# Fitting a minibinder to a HicB family antitoxin

This site asks a binder to handle two kinds of chemistry at once. Its strands and helices expose aromatic and aliphatic side chains, but acidic groups and backbone hydrogen-bonding partners lie among them, and covering the greasy parts risks stripping water from the polar ones. The target is a HicB family antitoxin of a type II toxin-antitoxin system from Actinomycetes.

Target sequence: MVVGRPTYTALASRDGRWWLIRVPGLGHNPEDGIYTQARKRADIEPMARELIALCLEVAMDSFDVQVELPGRS

Starting minibinder: GSEDTVRLRIQVYRREGDEVSFLDEFVVDIPRGSDREILRKALEILLEKGFIESPEERESLLVQRKESKNGRSAYNLRNESNGLFVNVIYKKN

Co-folded model of the target and the binder:
Amino acid sequence: MVVGRPTYTALASRDGRWWLIRVPGLGHNPEDGIYTQARKRADIEPMARELIALCLEVAMDSFDVQVELPGRS
Amino acid sequence: GSEDTVRLRIQVYRREGDEVSFLDEFVVDIPRGSDREILRKALEILLEKGFIESPEERESLLVQRKESKNGRSAYNLRNESNGLFVNVIYKKN
Repeated sequence: MVVGRPTYTALASRDGRWWLIRVPGLGHNPEDGIYTQARKRADIEPMARELIALCLEVAMDSFDVQVELPGRS
Repeated sequence: GSEDTVRLRIQVYRREGDEVSFLDEFVVDIPRGSDREILRKALEILLEKGFIESPEERESLLVQRKESKNGRSAYNLRNESNGLFVNVIYKKN
């Protein structure tokens, strides 16, 4: 059986020496989202993936992660 | 050996209004134990590191536990009065 994969957005911005990573729409208060961090830009996706899997209580390989750098406005 | 310990990754943040700051992350190995014992040890470490200022603050934390299908578990700890929130991530077995 082929199951479609959901995609979650991870918003990453610099916060001093680290990337602060937010996944909107998840967590106890969806307006706040859930958070993790990464030291290197390359670690953003793996850290977000772990966080999402924990929050949703799903397997880490059951979804895709799209990293966005929203340092604009 | 590592089969007698569990590794905790503790990530500490502060919310001030609409802004969130990452304060610190640290990794510790502790003796393997129940989920409640893991929470107790994590709280002891947070107090030792100064992120929780008193034992009374421990009683005011909102605590939630989650577990992924890959066997990773997390405690999410929040103090709504001062904006502290913490992830304690570990592998149950």

However plausible, the structures and binding effects described here are computed predictions, not measurements. Each design makes one replacement in the baseline, meaning the best binder so far.

## N to D at position 70

Binder N70 sits in a loop, resting against target M60 and hydrogen bonding to its backbone. Aspartate brings a predicted gain and joins the baseline. D70 makes the same contacts, so they do not explain the improvement, although the added negative charge may matter.

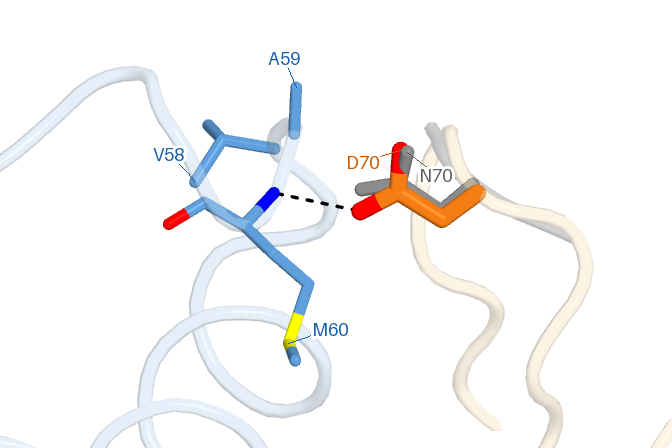
N to D at position 70, with the old side chain gray, the new one orange and target V58, A59 and M60 blue. Here and below, any dashes link polar atoms that lie close in one sampled model; some don't hold up in repeat predictions, and the text doesn't count them.

## L to I at position 77

L77, in binder strand 4, has no persistent contact with the target. Isoleucine is far inferior by the score, so leucine stays. The complex can no longer be modelled with confidence. Branching closer to the backbone may disturb the binder's own packing, but the contacts offer no explanation.

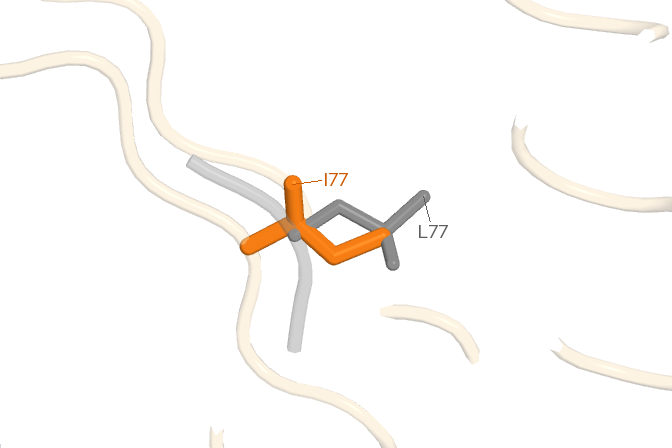
L to I at position 77, with no target residue near enough to draw.

## E to D at position 25

From binder strand 2, E25 hydrogen bonds to target Q37. Aspartate is disfavored by the calculation and is dropped. No reliable binding arrangement emerges. One possibility is that the shorter side chain holds its charge where it is harder to accommodate.

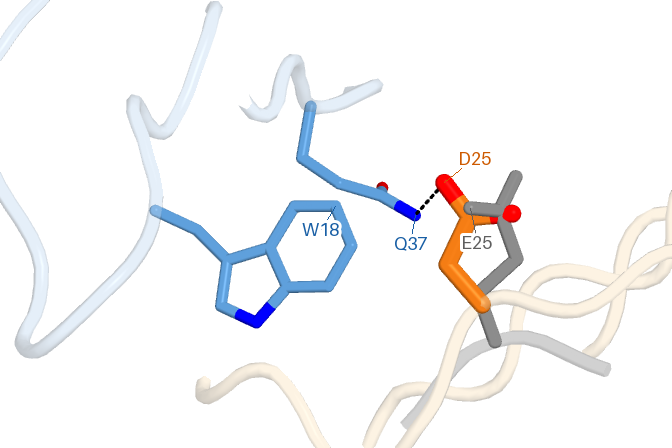
E to D at position 25, beside target W18 and Q37.

## Y to F at position 13

Y13, in binder strand 1, lies against target L20, Y35 and T36 and hydrogen bonds to Q37. Phenylalanine gives a large predicted gain and is carried forward. F13 keeps the packing while giving up the hydrogen bond. Partly burying the hydroxyl probably costs more in lost hydration than that bond repays.

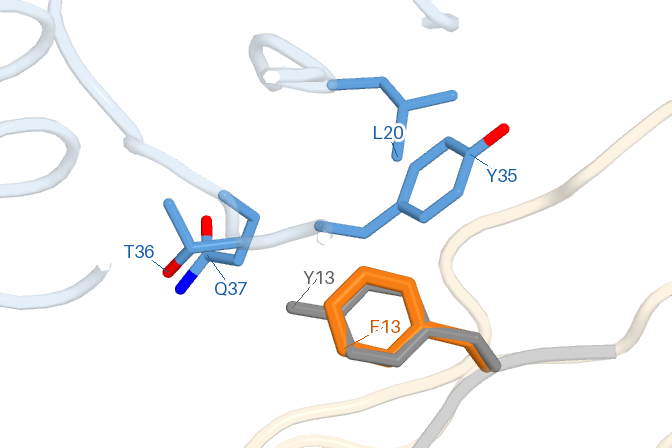
Y to F at position 13, with target L20, Y35, T36 and Q37.

## F to R at position 85

Binder F85, in strand 5, leans on target Y35. Arginine produces a large predicted loss, and the baseline stands. R85 still touches target Y35 and adds a salt bridge to D32. That ion pair apparently cannot make up for removing an aromatic ring from this spot.

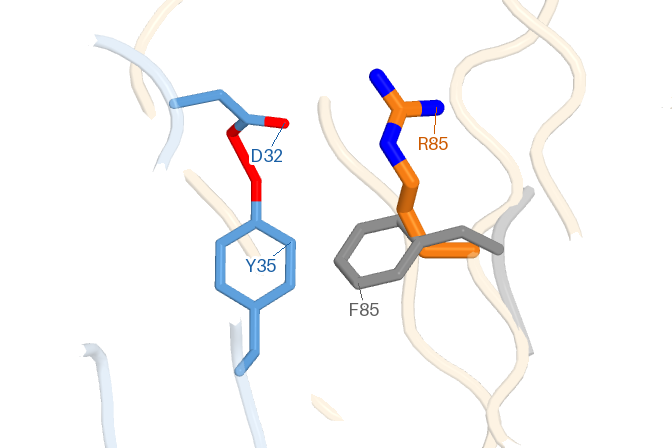
F to R at position 85, near target D32 and Y35.

## E to L at position 67

E67, in binder strand 3, uses its backbone to hydrogen bond with target E57. The calculation strongly disfavors leucine, so glutamate remains. L67 only grazes target E57, and the adjoining binder loop loosens: K69 loses its backbone bond to target V58, while D70 loses contact with target A59 and its bond to the M60 backbone. The side chain may therefore help position this whole segment.

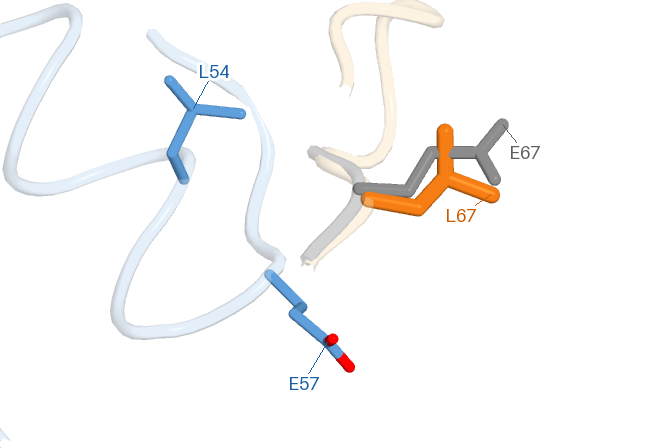
E to L at position 67, with target L54 and E57.

## V to N at position 20

Binder V20, in strand 2, nestles against target L20 and Y35. The asparagine design is far inferior by the score and is set aside. Its placement on the target is uncertain. A polar amide is probably a poor match for these hydrophobic partners, and asparagine also tends to support strands less well than valine.

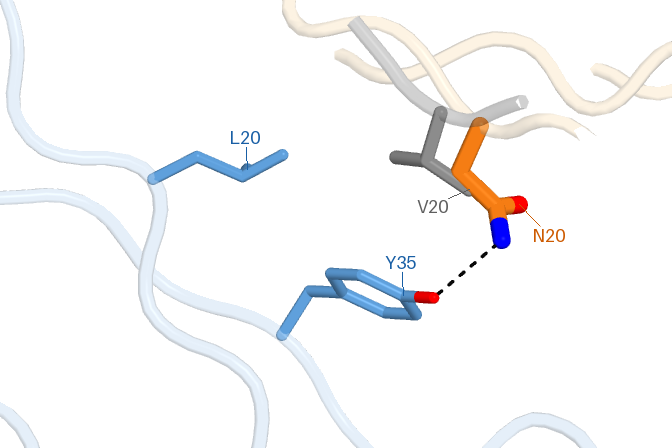
V to N at position 20, facing target L20 and Y35.

## E to N at position 25

The baseline still has E25, hydrogen bonded to target Q37. Asparagine is favored by the calculation and enters the baseline. N25 keeps the bond and also touches target W18. Binder Q11 and F13 gain packing against target Q37, and the V12 backbone gains a bond to it, though binder I89 loses its packing against target L54. Since similarly sized aspartate fares poorly, the neutral amide is a likelier cause than shortening alone.

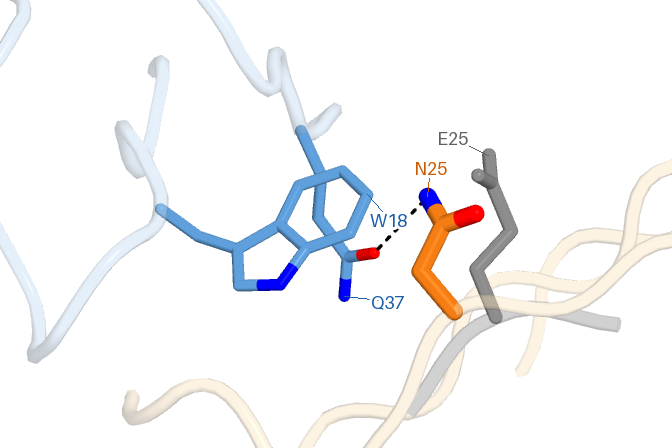
E to N at position 25, beside target W18 and Q37.

## R to Y at position 15

R15, in binder strand 1, forms a salt bridge with target D32. The result with tyrosine is a predicted loss, so arginine is retained. Y15 bonds to the backbone of target E31 instead, and binder R78 leaves target H28 to pair with E31. These new interactions seem to be worth less than those they displace.

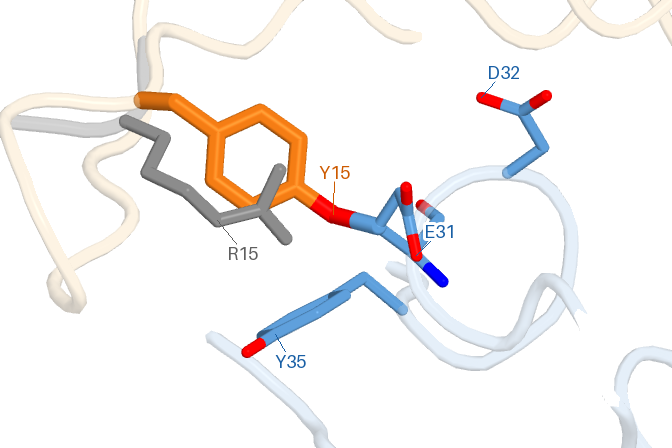
R to Y at position 15, with target E31, D32 and Y35.

## R to H at position 9

Also in binder strand 1, R9 makes a salt bridge to target E50. Histidine is strongly disfavored by the calculation and is not kept. H9 finds no lasting partner, probably because it is shorter and mostly uncharged. Binder Q11, V12 and F13 also lose their contacts with target Q37, and extra packing by binder N25 and I89 evidently does not compensate.

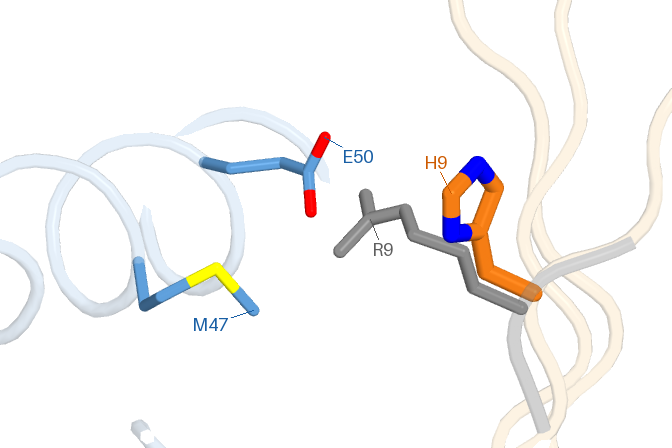
R to H at position 9, near target M47 and E50.

## R to P at position 15

Binder R15 remains paired with target D32 in the baseline. Proline causes a large predicted loss and is discarded. P15 makes no sustained target contact, and although binder R78 picks up target D32, the backbones of binder V12 and D24 lose their bonds to target Q37. Proline removes the charge, as tyrosine does, but probably distorts the strand too, which would explain the heavier penalty.

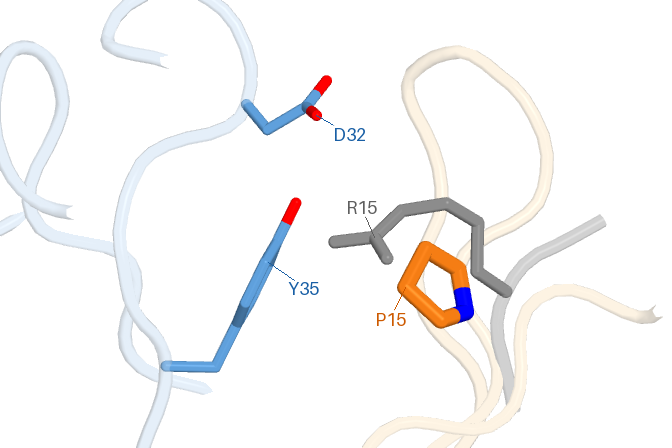
R to P at position 15, with target D32 and Y35.

## F to Y at position 22

F22, in binder strand 2, contacts target D15, W18 and Q37, and its backbone hydrogen bonds to D15. By the score, tyrosine is far inferior, leaving the baseline unchanged. Y22 keeps the bond but loses the packing against target D15, and binder V12 and D24 lose their backbone bonds to target Q37. The added hydroxyl may crowd this region and shift the strands.

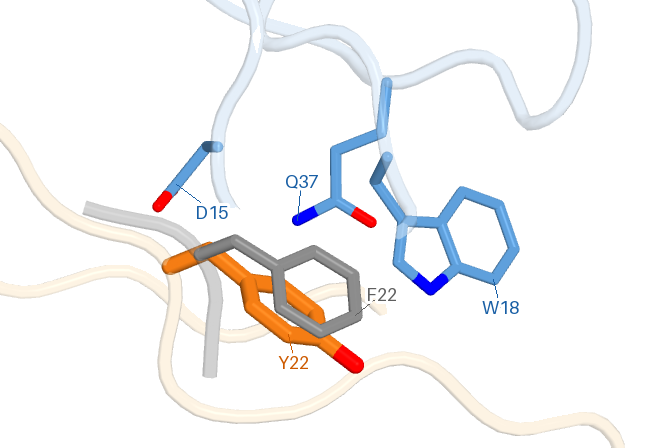
F to Y at position 22, among target D15, W18 and Q37.

## K to L at position 66

Binder K66, in strand 3, runs along target L54 and E57 and hydrogen bonds to the backbone of C55. Leucine is disfavored by the calculation, so lysine stays. L66 retains only the contact with target L54, and binder E67 loses its backbone bond to target E57. Lysine appears to do two jobs, packing with its hydrocarbon stem and bonding with its tip.

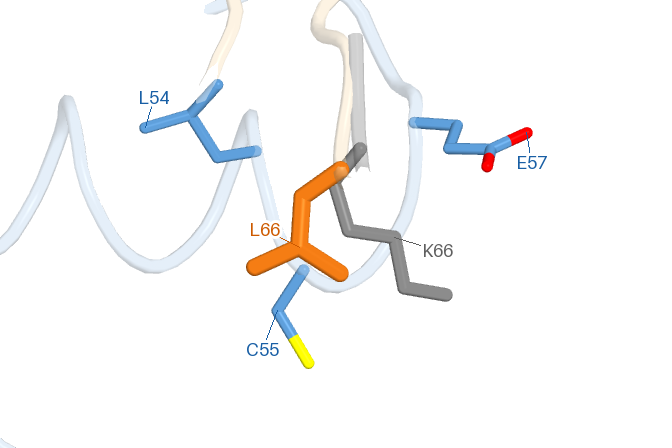
K to L at position 66, with target L54, C55 and E57.

## F to V at position 22

The baseline's F22 sits against target D15, W18 and Q37, with its backbone bonded to D15. Valine is about level by the score and is not adopted. V22 preserves those contacts and also reaches target L20, while binder N25 adds packing against target Q37. Taken with the tyrosine design, this suggests that nonpolar fit matters more here than aromaticity.

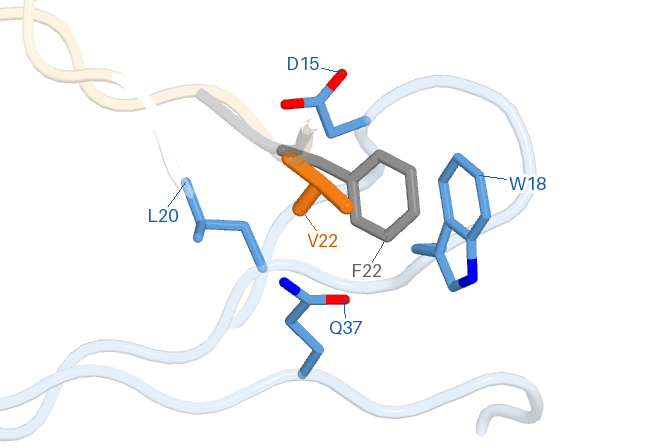
F to V at position 22, among target D15, W18, L20 and Q37.

## R to H at position 72

R72, in binder strand 4, lies against target E50 and forms a salt bridge with it. Histidine yields no clear predicted gain or loss, and the baseline keeps arginine. H72 hydrogen bonds to target E50 and fits against E50, L54 and M60. These contacts plausibly offset the missing salt bridge, whereas histidine at position 9 finds no such substitute.

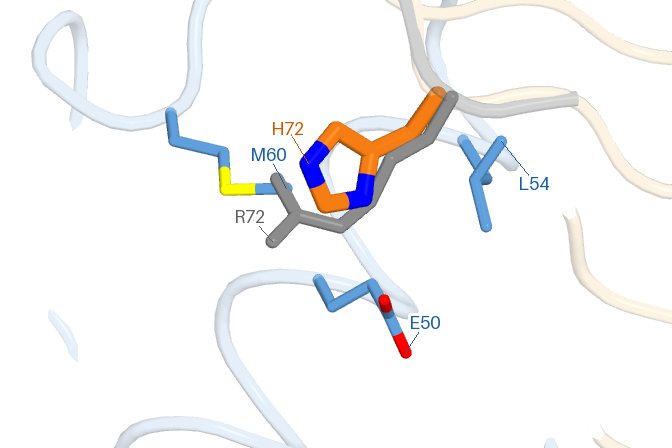
R to H at position 72, with target E50, L54 and M60.

## I to V at position 89

Binder I89, in strand 5, now only brushes target E50 and L54. The calculation is essentially indifferent to valine, so isoleucine remains. V89 is just as peripheral, which probably explains why losing one carbon matters so little.

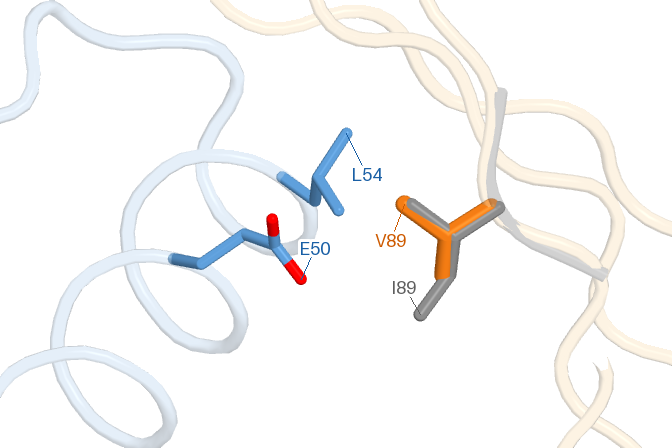
I to V at position 89, near target E50 and L54.

## Y to F at 13, E to N at 25 and N to D at 70 together

The best design overall carries these three replacements. It is far superior to the starting binder by the score, and its interface is predicted with confidence.

Final sequence: GSEDTVRLRIQVFRREGDEVSFLDNFVVDIPRGSDREILRKALEILLEKGFIESPEERESLLVQRKESKDGRSAYNLRNESNGLFVNVIYKKN

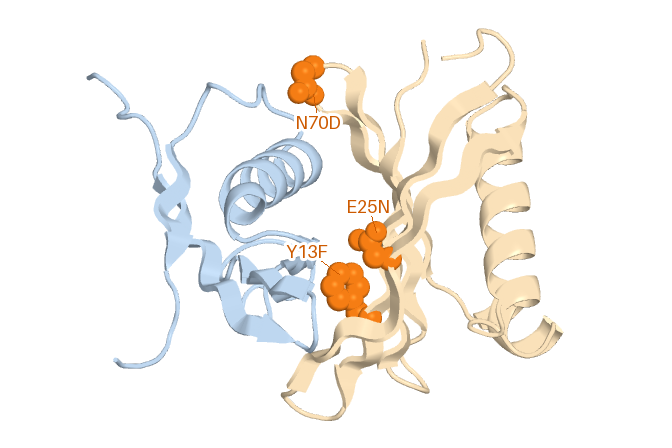
The whole final complex, with the target pale blue, the binder pale orange and side chains that differ from the start as orange spheres.

## What this target wants from a binder

The predictions favor nonpolar side chains around target L20 and Y35, supplied by binder F13, V20 and F85. Binder position 22, against target W18, accepts phenylalanine or valine. Target Q37 anchors a set of hydrogen bonds involving the backbones of binder V12 and D24 and the side chain at position 25, where a neutral amide is preferred to either acid.

For the target's acidic groups, the calculation favors arginine at binder positions 9 and 15, paired with target E50 and D32 respectively. Position 72 can meet target E50 with arginine or histidine. Along target L54 to M60, the preferred binder residues are K66, E67 and D70, while peripheral position 89 tolerates isoleucine or valine.

In the binder, the predictions argue against a ring hydroxyl at 13 or 22, asparagine at 20, arginine at 85, and giving up the arginine at 9 or 15. They also disfavor leucine at 66 or 67, where backbone hydrogen bonds are at stake, and even the conservative move to isoleucine at 77, away from the contact surface.